The target is a DUF86 domain-containing protein from Micrococcales.

Target sequence: MPALLADIARFAASARRVTARGHARFVDPDDDEQRRIARSLVVDLSSAADRLPASFRDARPEIDWSGIRAVRNYVAHDYDGTDMEVLWRVVAVEFPRIADALSA

Starting minibinder: SEEAEELEEMLAELEEQMKRLRERLRRFREEGGGSEEAESSTKFFLYIAVAQYFAARRKLRRL

Here is the predicted structure of the unmutated complex.
Amino acid sequence: MPALLADIARFAASARRVTARGHARFVDPDDDEQRRIARSLVVDLSSAADRLPASFRDARPEIDWSGIRAVRNYVAHDYDGTDMEVLWRVVAVEFPRIADALSA
Amino acid sequence: SEEAEELEEMLAELEEQMKRLRERLRRFREEGGGSEEAESSTKFFLYIAVAQYFAARRKLRRL
Repeated sequence: MPALLADIARFAASARRVTARGHARFVDPDDDEQRRIARSLVVDLSSAADRLPASFRDARPEIDWSGIRAVRNYVAHDYDGTDMEVLWRVVAVEFPRIADALSA
Repeated sequence: SEEAEELEEMLAELEEQMKRLRERLRRFREEGGGSEEAESSTKFFLYIAVAQYFAARRKLRRL
């Protein structure tokens, strides 16, 4: 379990770096590098969260565990139709918030 | 079919998730508890759950 939490923290740190590079770069139609990183973070963080023990997740109901899974499914379902602003919201707001909640 | 059963299970789970998220939003609005960030995150996850619900419904109808 400590390794999974360390992984989530590492993925959130990557999300913060994507955010720091700025929204303009993130949505640049000629450079999808940051959006590809964001998609990978969605998969990786959601996988780590799913692997946490159920008792651990149940003790933290303020974190929307089902929502994390739903975001992964949303992104995976329609790759070309994925809303860039959904991805941005996830890396800029939701993943850092989840990591902060887990470190408290 | 097995695919239809999986979609029906997903729909049931999404319905329960939407119910919990709507209740959380009601508490934010009526009781004033929590932060604006927590309310905003709840709205975001509700949006995603609704989108997934209708996508799953659409797929089930085509089976």

All structures and binding effects described here are computed predictions, not measurements.

## Variant 1

Q: What's the likely effect of F44Y/A51I on the starting binder?

A: Likely a loss in binding. In the binder's second helix, F44 rests against target V71, V86, R89, V90 and E94, and A51 against target Y74. A hydroxyl may be unwelcome among those valines, or isoleucine may crowd Y74, but the variant has no reliable pose to check. The starting design remains the current lead.

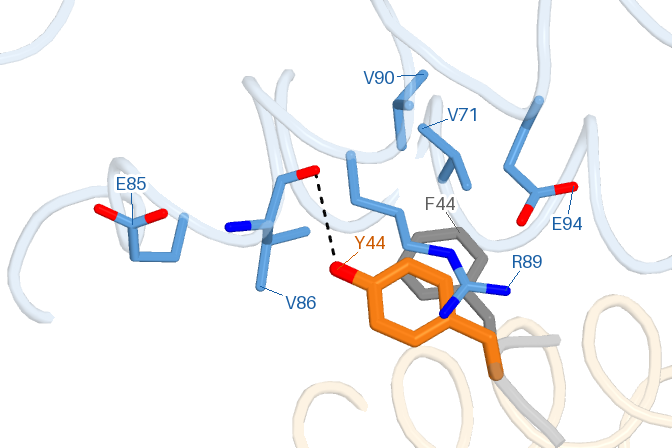
F44Y beside target V71, V86, R89, V90 and E94, with the old side chain gray, the new one orange and target residues blue. These views use one predicted model apiece and draw its polar contacts as dashes; the discussion ignores those that don't recur across predictions.

## Variant 2

Q: Is S41H/I48F/Q52Y an improvement over the current lead?

A: No, it's a large predicted step backward. Binder S41 hydrogen-bonds to target E94, I48 fits against target A70, V71, Y74 and V86, and Q52 meets target N73 and Y74. Putting rings at all these positions may overfill the helix face, although the new pose is too uncertain to tell.

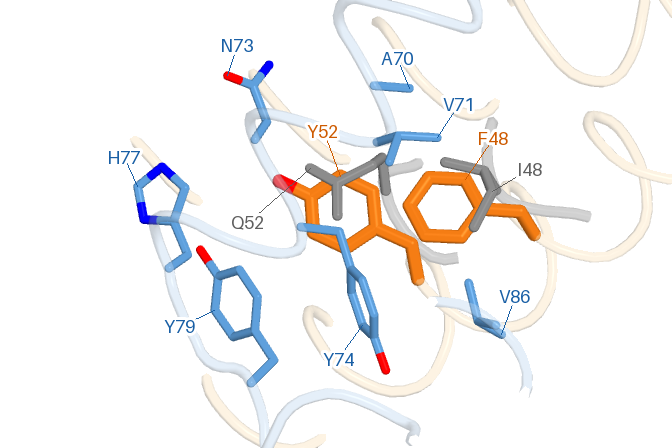
I48F and Q52Y near target A70, V71, N73, Y74 and V86.

## Variant 3

Q: Is predicted binding better after R24W/A38D/F44H, or not?

A: It's much worse, with no dependable pose. Binder R24, in the first helix, hydrogen-bonds to the backbone of target P61, while A38 only grazes target R97. Tryptophan may not reproduce that bond, and histidine is a more polar partner for the target's valines than F44. Either could contribute.

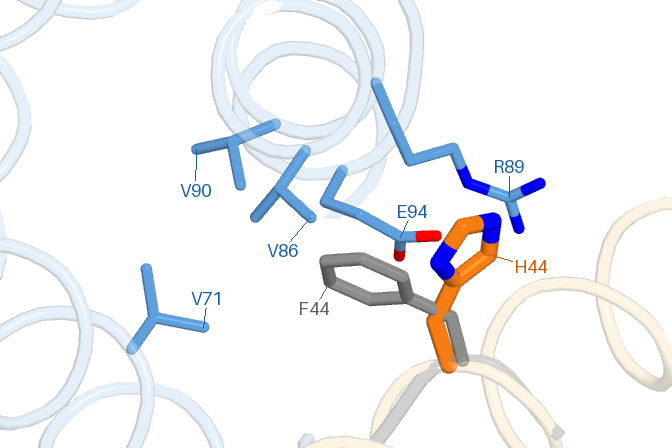
F44H laid onto the earlier design's pose, near target V71, V86 and V90.

## Variant 4

Q: Does Q17D/A38R/K59P favour or disfavour binding?

A: It is predicted to disfavour binding strongly, and the pose is unresolved. Binder Q17 lies against target S66, A38 is near target R97, and K59 has no lasting contact. Arginine could repel R97, aspartate brings a charge near target D64, and proline could distort the second helix.

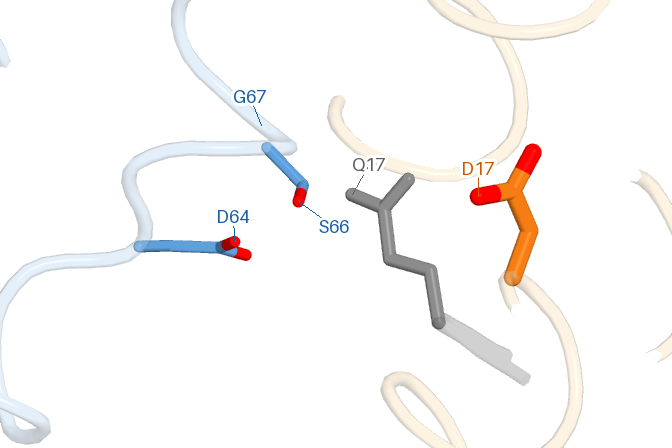
Q17D laid onto the earlier design's pose, near target D64, S66 and G67.

## Variant 5

Q: How does S40D/I48V/A51K rate: helps, hurts, or neutral?

A: It helps, by prediction. Binder S40 hydrogen-bonded to target R89, whereas D40 forms salt bridges with R89 and R97, despite the like charge of target E94 nearby. Binder K51 keeps alanine's contact with target Y74 and reaches target D83 for a salt bridge. The smaller V48 retains only Y74 from isoleucine's contacts, and binder R24 now pairs with target D64.

Charge matching plausibly drives the gain, though no mutation is isolated. This variant becomes the current lead.

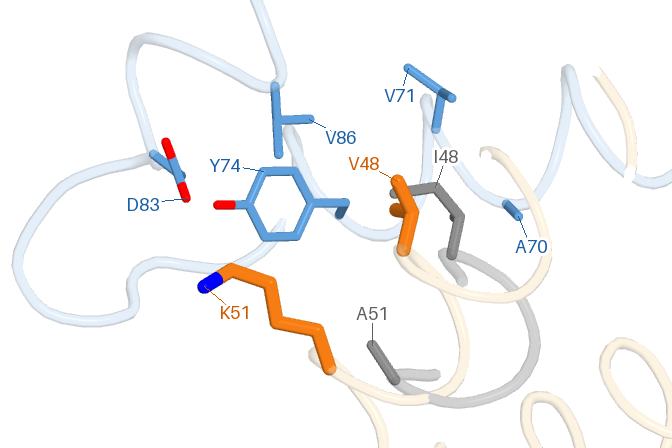
I48V and A51K near target V71, Y74, D83 and V86.

## Variant 6

Q: Is the target expected to be bound less tightly after F45Y/Q52H?

A: No, more tightly. Binder Y45 preserves phenylalanine's packing against target D64, G67, V71 and E94, and adds a hydrogen bond to E94. Binder H52 gives up glutamine's bonds to the backbone of target N73 and Y74, but still rests on both and extends to H77 and Y79. Each ring seems suited to a surface mixing polar and nonpolar groups. Both mutations join the current lead.

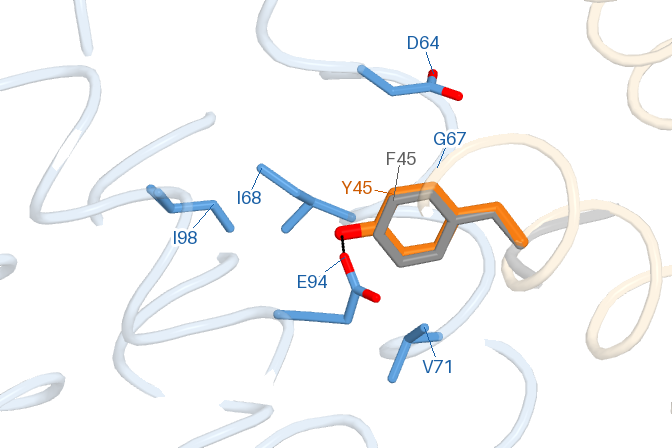
F45Y near target D64, G67, V71 and E94.

## Variant 7

Q: What's the likely effect of E37D/H52Q/K59P?

A: Likely a large loss in binding. Binder D37 keeps its contacts with target R97 and adds a salt bridge. However, Q52 no longer reaches target H77 or Y79, and P59 loses the contact lysine now makes with Y79. Loosening around that target loop, perhaps with helix distortion from proline, may outweigh the new charge pair.

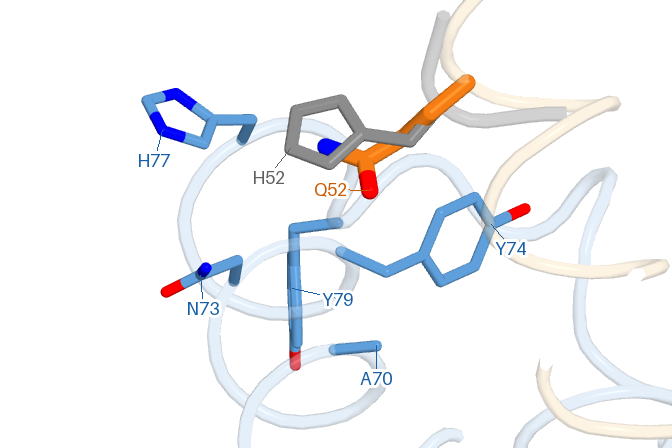
H52Q near target N73, Y74, H77 and Y79.

## Variant 8

Q: Is A38M/T42S an improvement over the current lead?

A: Yes, a predicted improvement. Binder A38 hardly reached target E62, whereas the longer M38 lies against it. Binder S42 loses threonine's hydrogen bond to target D64, and some first-helix contacts disappear too. Methionine's added packing may help, but the contacts explain the gain only partly. Both mutations are carried into the current lead.

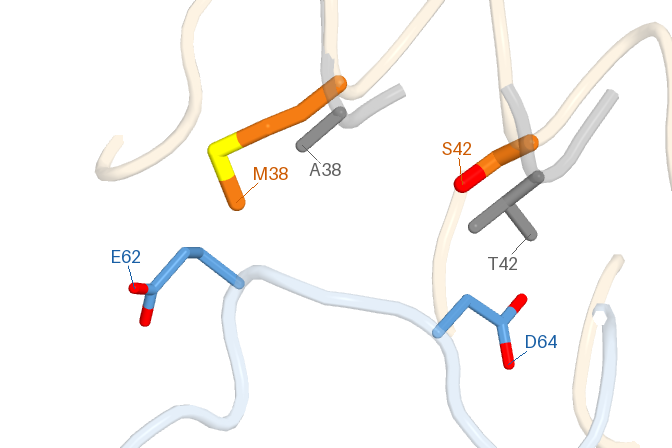
A38M and T42S near target E62 and D64.

## Variant 9

Q: Is predicted binding better after H52I/R62W, or not?

A: It's far worse. Binder I52 still touches target N73, Y74 and Y79, but cannot make the hydrogen bond that H52 has with Y79 in the current lead. Near the binder's end, R62 brushed target D80, while W62 finds no stable partner. Nonpolar bulk alone may be a poor substitute for histidine, though losing arginine's charge could also matter.

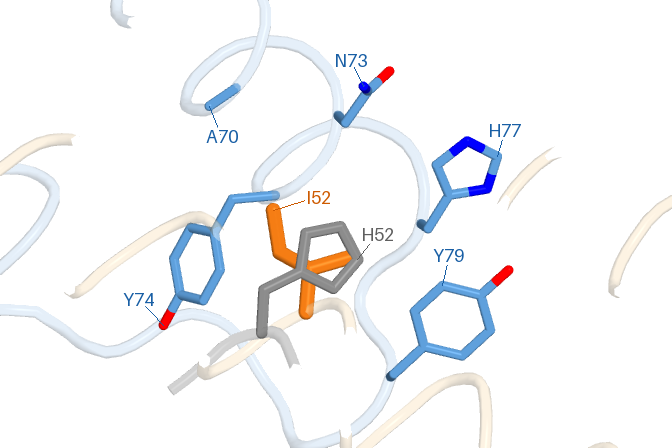
H52I near target N73, Y74 and Y79.

## Variant 10

Q: Does Q17L/K43Q/Y53R favour or disfavour binding?

A: It strongly disfavours modelled binding, and no trustworthy pose emerges. Binder Q17 only skims target S66, G67 and A70, while K43 and Y53 make no persistent target contact. The contacts don't explain this result; an effect on the binder's own fold is possible.

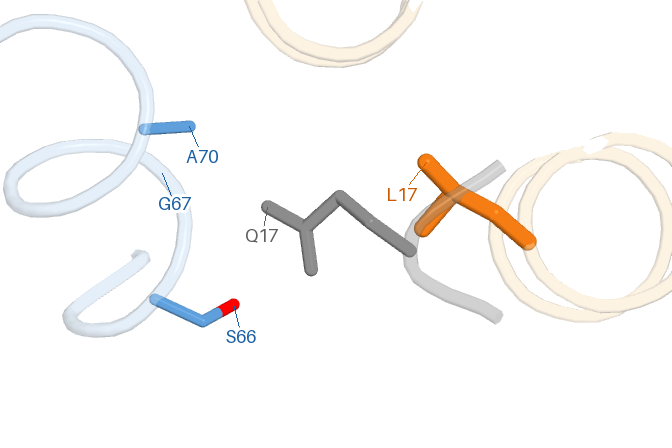
Q17L near target S66, G67 and A70.

## Variant 11

Q: How does R20N/R62E rate: helps, hurts, or neutral?

A: It is predicted to hurt. Binder R20 and R62 lightly touch target S66 and D80, respectively, and neither replacement holds a contact. Binder H52 also loses its hydrogen bond to target Y79. Removing positive charge near target D64 and D80 may weaken longer-range attraction, but such faint contacts offer little evidence.

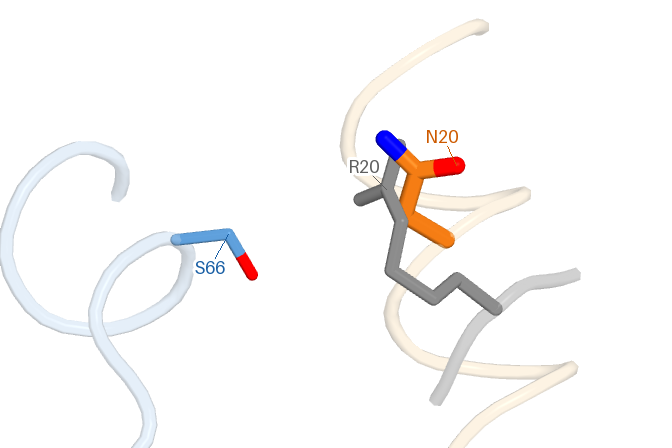
R20N near target S66.

## Variant 12

Q: Is the target expected to be bound less tightly after R24F/H52S?

A: Yes, much less tightly. Binder F24 leans on target I63 and D64, but sacrifices arginine's hydrogen bonds to the backbone of target P61 and E62. Binder S52 scarcely reaches target Y74, abandoning histidine's contacts with N73 and Y79. Exposed backbone probably prefers a hydrogen-bond donor, and serine looks too short for its site.

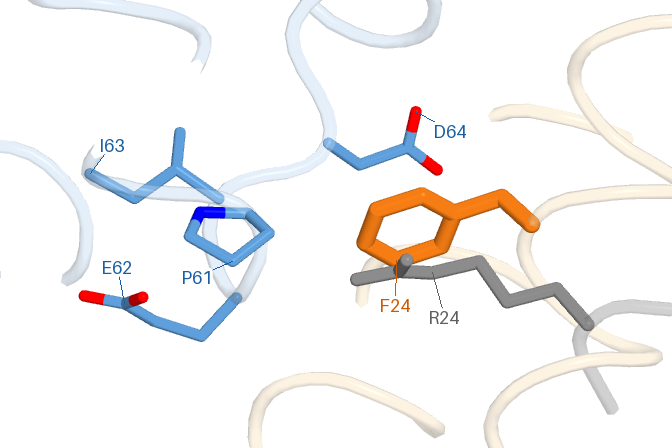
R24F near target P61, E62, I63 and D64.

## Variant 13

Q: What's the likely effect of Y45F/K51Y/A56E?

A: Likely a large loss in binding, with the pose left uncertain. The binder gives up the Y45 hydroxyl that bonds to target E94 and the K51 charge that pairs with target D83. It also puts a longer, charged side chain where A56 sits against target Y79. Any of these could be costly.

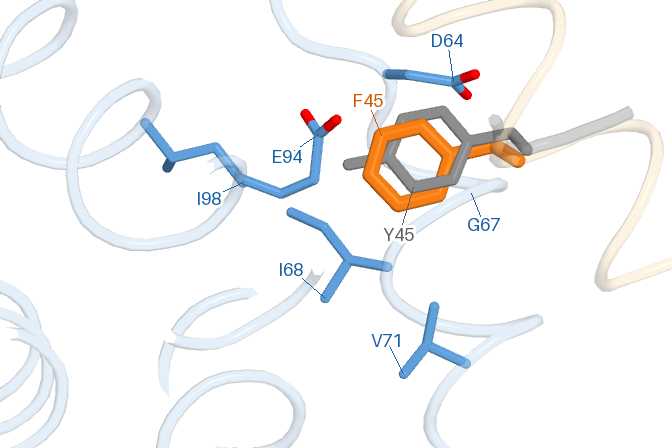
Y45F near target D64, G67, V71 and E94.

## Variant 14

Q: Is M10Q/K51H an improvement over the current lead?

A: No, it's a predicted step backward. Binder M10 rested on target H77, and Q10 both touches and hydrogen-bonds to H77 and Y79. Binder H51 stays against target Y74 but loses the salt bridge to D83, and H52 loses its bond to Y79. Histidine, shorter than lysine and usually uncharged, is probably a poorer partner for D83.

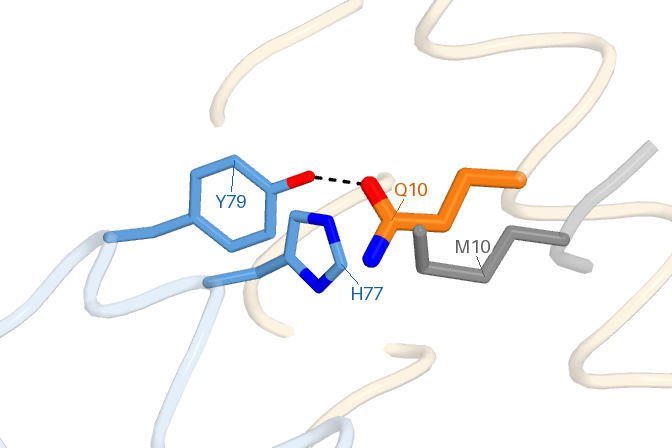
M10Q near target H77 and Y79.

## Variant 15

Q: Is predicted binding better after E37D/F44Y/Y45M, or not?

A: It's far worse, and the binder can't be placed with confidence. Binder E37, which contacts target R97, is shortened, and F44 again gains a hydroxyl beside the target's valines. Methionine at 45 offers neither tyrosine's ring against target G67 and V71 nor its hydroxyl for E94. Altering both neighbouring aromatics may unsettle the centre of the interface.

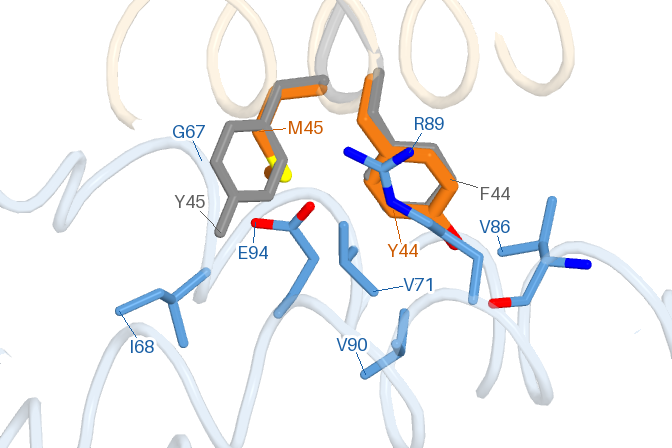
F44Y and Y45M laid onto the earlier design's pose, near target G67, V71, V86, V90 and E94.

## Variant 16

Q: Does M10Q/Q17L favour or disfavour binding?

A: It does neither in the prediction, so the current lead stays. Binder Q10 touches target H77 as methionine did, and L17 settles against target S66, R69 and A70, where glutamine made only slight contact.

Unless these mutations offset each other, their tolerance points to K51H in variant 14, and K43Q or Y53R in variant 10, as the likelier causes of those losses. The bond from binder H52 to target Y79 disappears here too, so it alone is unlikely to explain histidine's value.

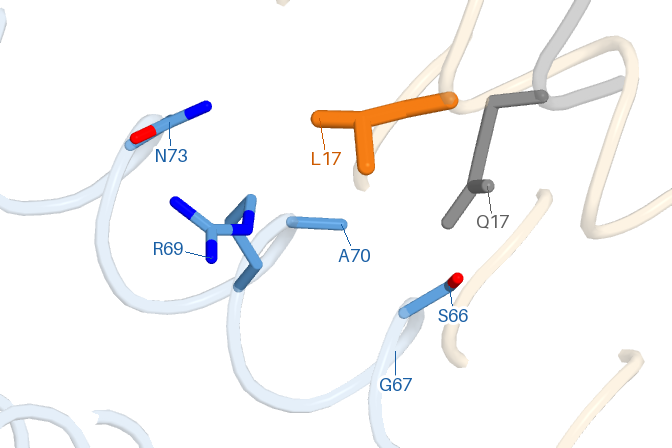
Q17L near target S66, R69 and A70.

## Variant 17

Q: How does D40N/F44W rate: helps, hurts, or neutral?

A: It hurts predicted binding. Uncharged binder N40 loses the salt bridges to target R89 and R97, keeping only a glancing contact with R89. Binder W44 keeps phenylalanine's contacts and adds target V71, while binder E37 loses its backbone bond to R97. The missing charge is a plausible cause, though tryptophan's bulk may contribute.

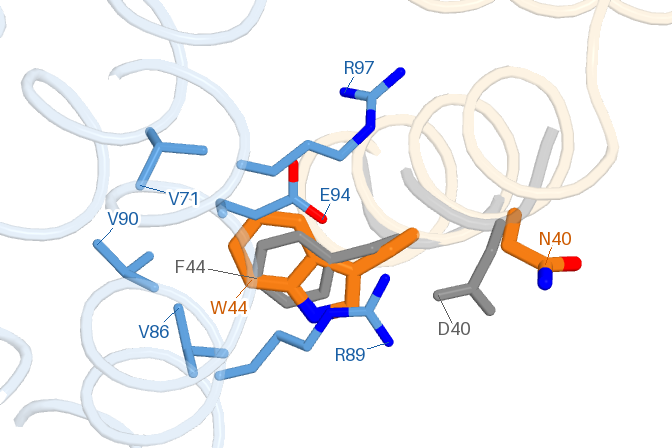
F44W and D40N near target V71, V86, R89, V90, E94 and R97.

## What this target wants

The best design is variant 8, which carries A38M/S40D/T42S/F45Y/I48V/A51K/Q52H and is predicted to bind far better than the start, with a confident interface.

Final sequence: SEEAEELEEMLAELEEQMKRLRERLRRFREEGGGSEEMEDSSKFYLYVAVKHYFAARRKLRRL

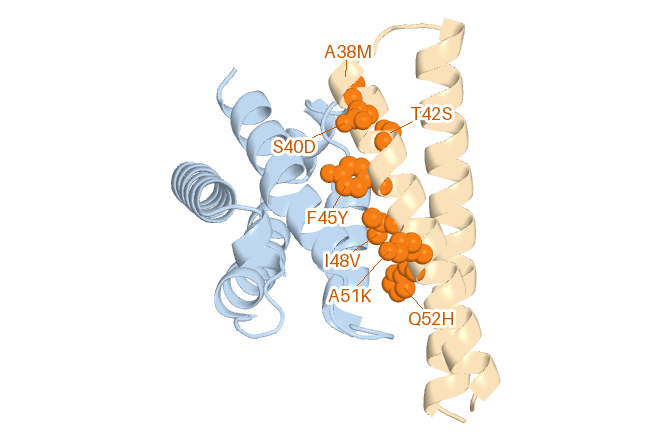
The final complex, with the target pale blue, the binder pale orange and side chains that differ from the start as orange spheres.

The binder's second helix carries most of the interface. Since mutations always came in groups, the preferences at individual positions are inferences.

At the centre, the predictions favor phenylalanine at binder 44 against target V86 and V90, tyrosine at 45 to cover V71 and bond to E94, and a compact nonpolar residue at 48. Around these they favor matched charges: aspartate at binder 40 for target R89 and R97, and lysine at 51 for D83. Histidine at binder 52 suits the surface spanning target N73, Y74 and Y79.

The favored design also has binder S41 bonding to target E94 and R97, M38 against E62, R24 bonding to the P61 and E62 backbone, and R58 paired with D80. Binder positions 10 and 17 appear more forgiving.

The predictions argue against replacing binder F44 or H52, removing the charges at 40 and 51, stripping away peripheral arginines, crowding the helix face with several new rings, or putting proline in the second helix.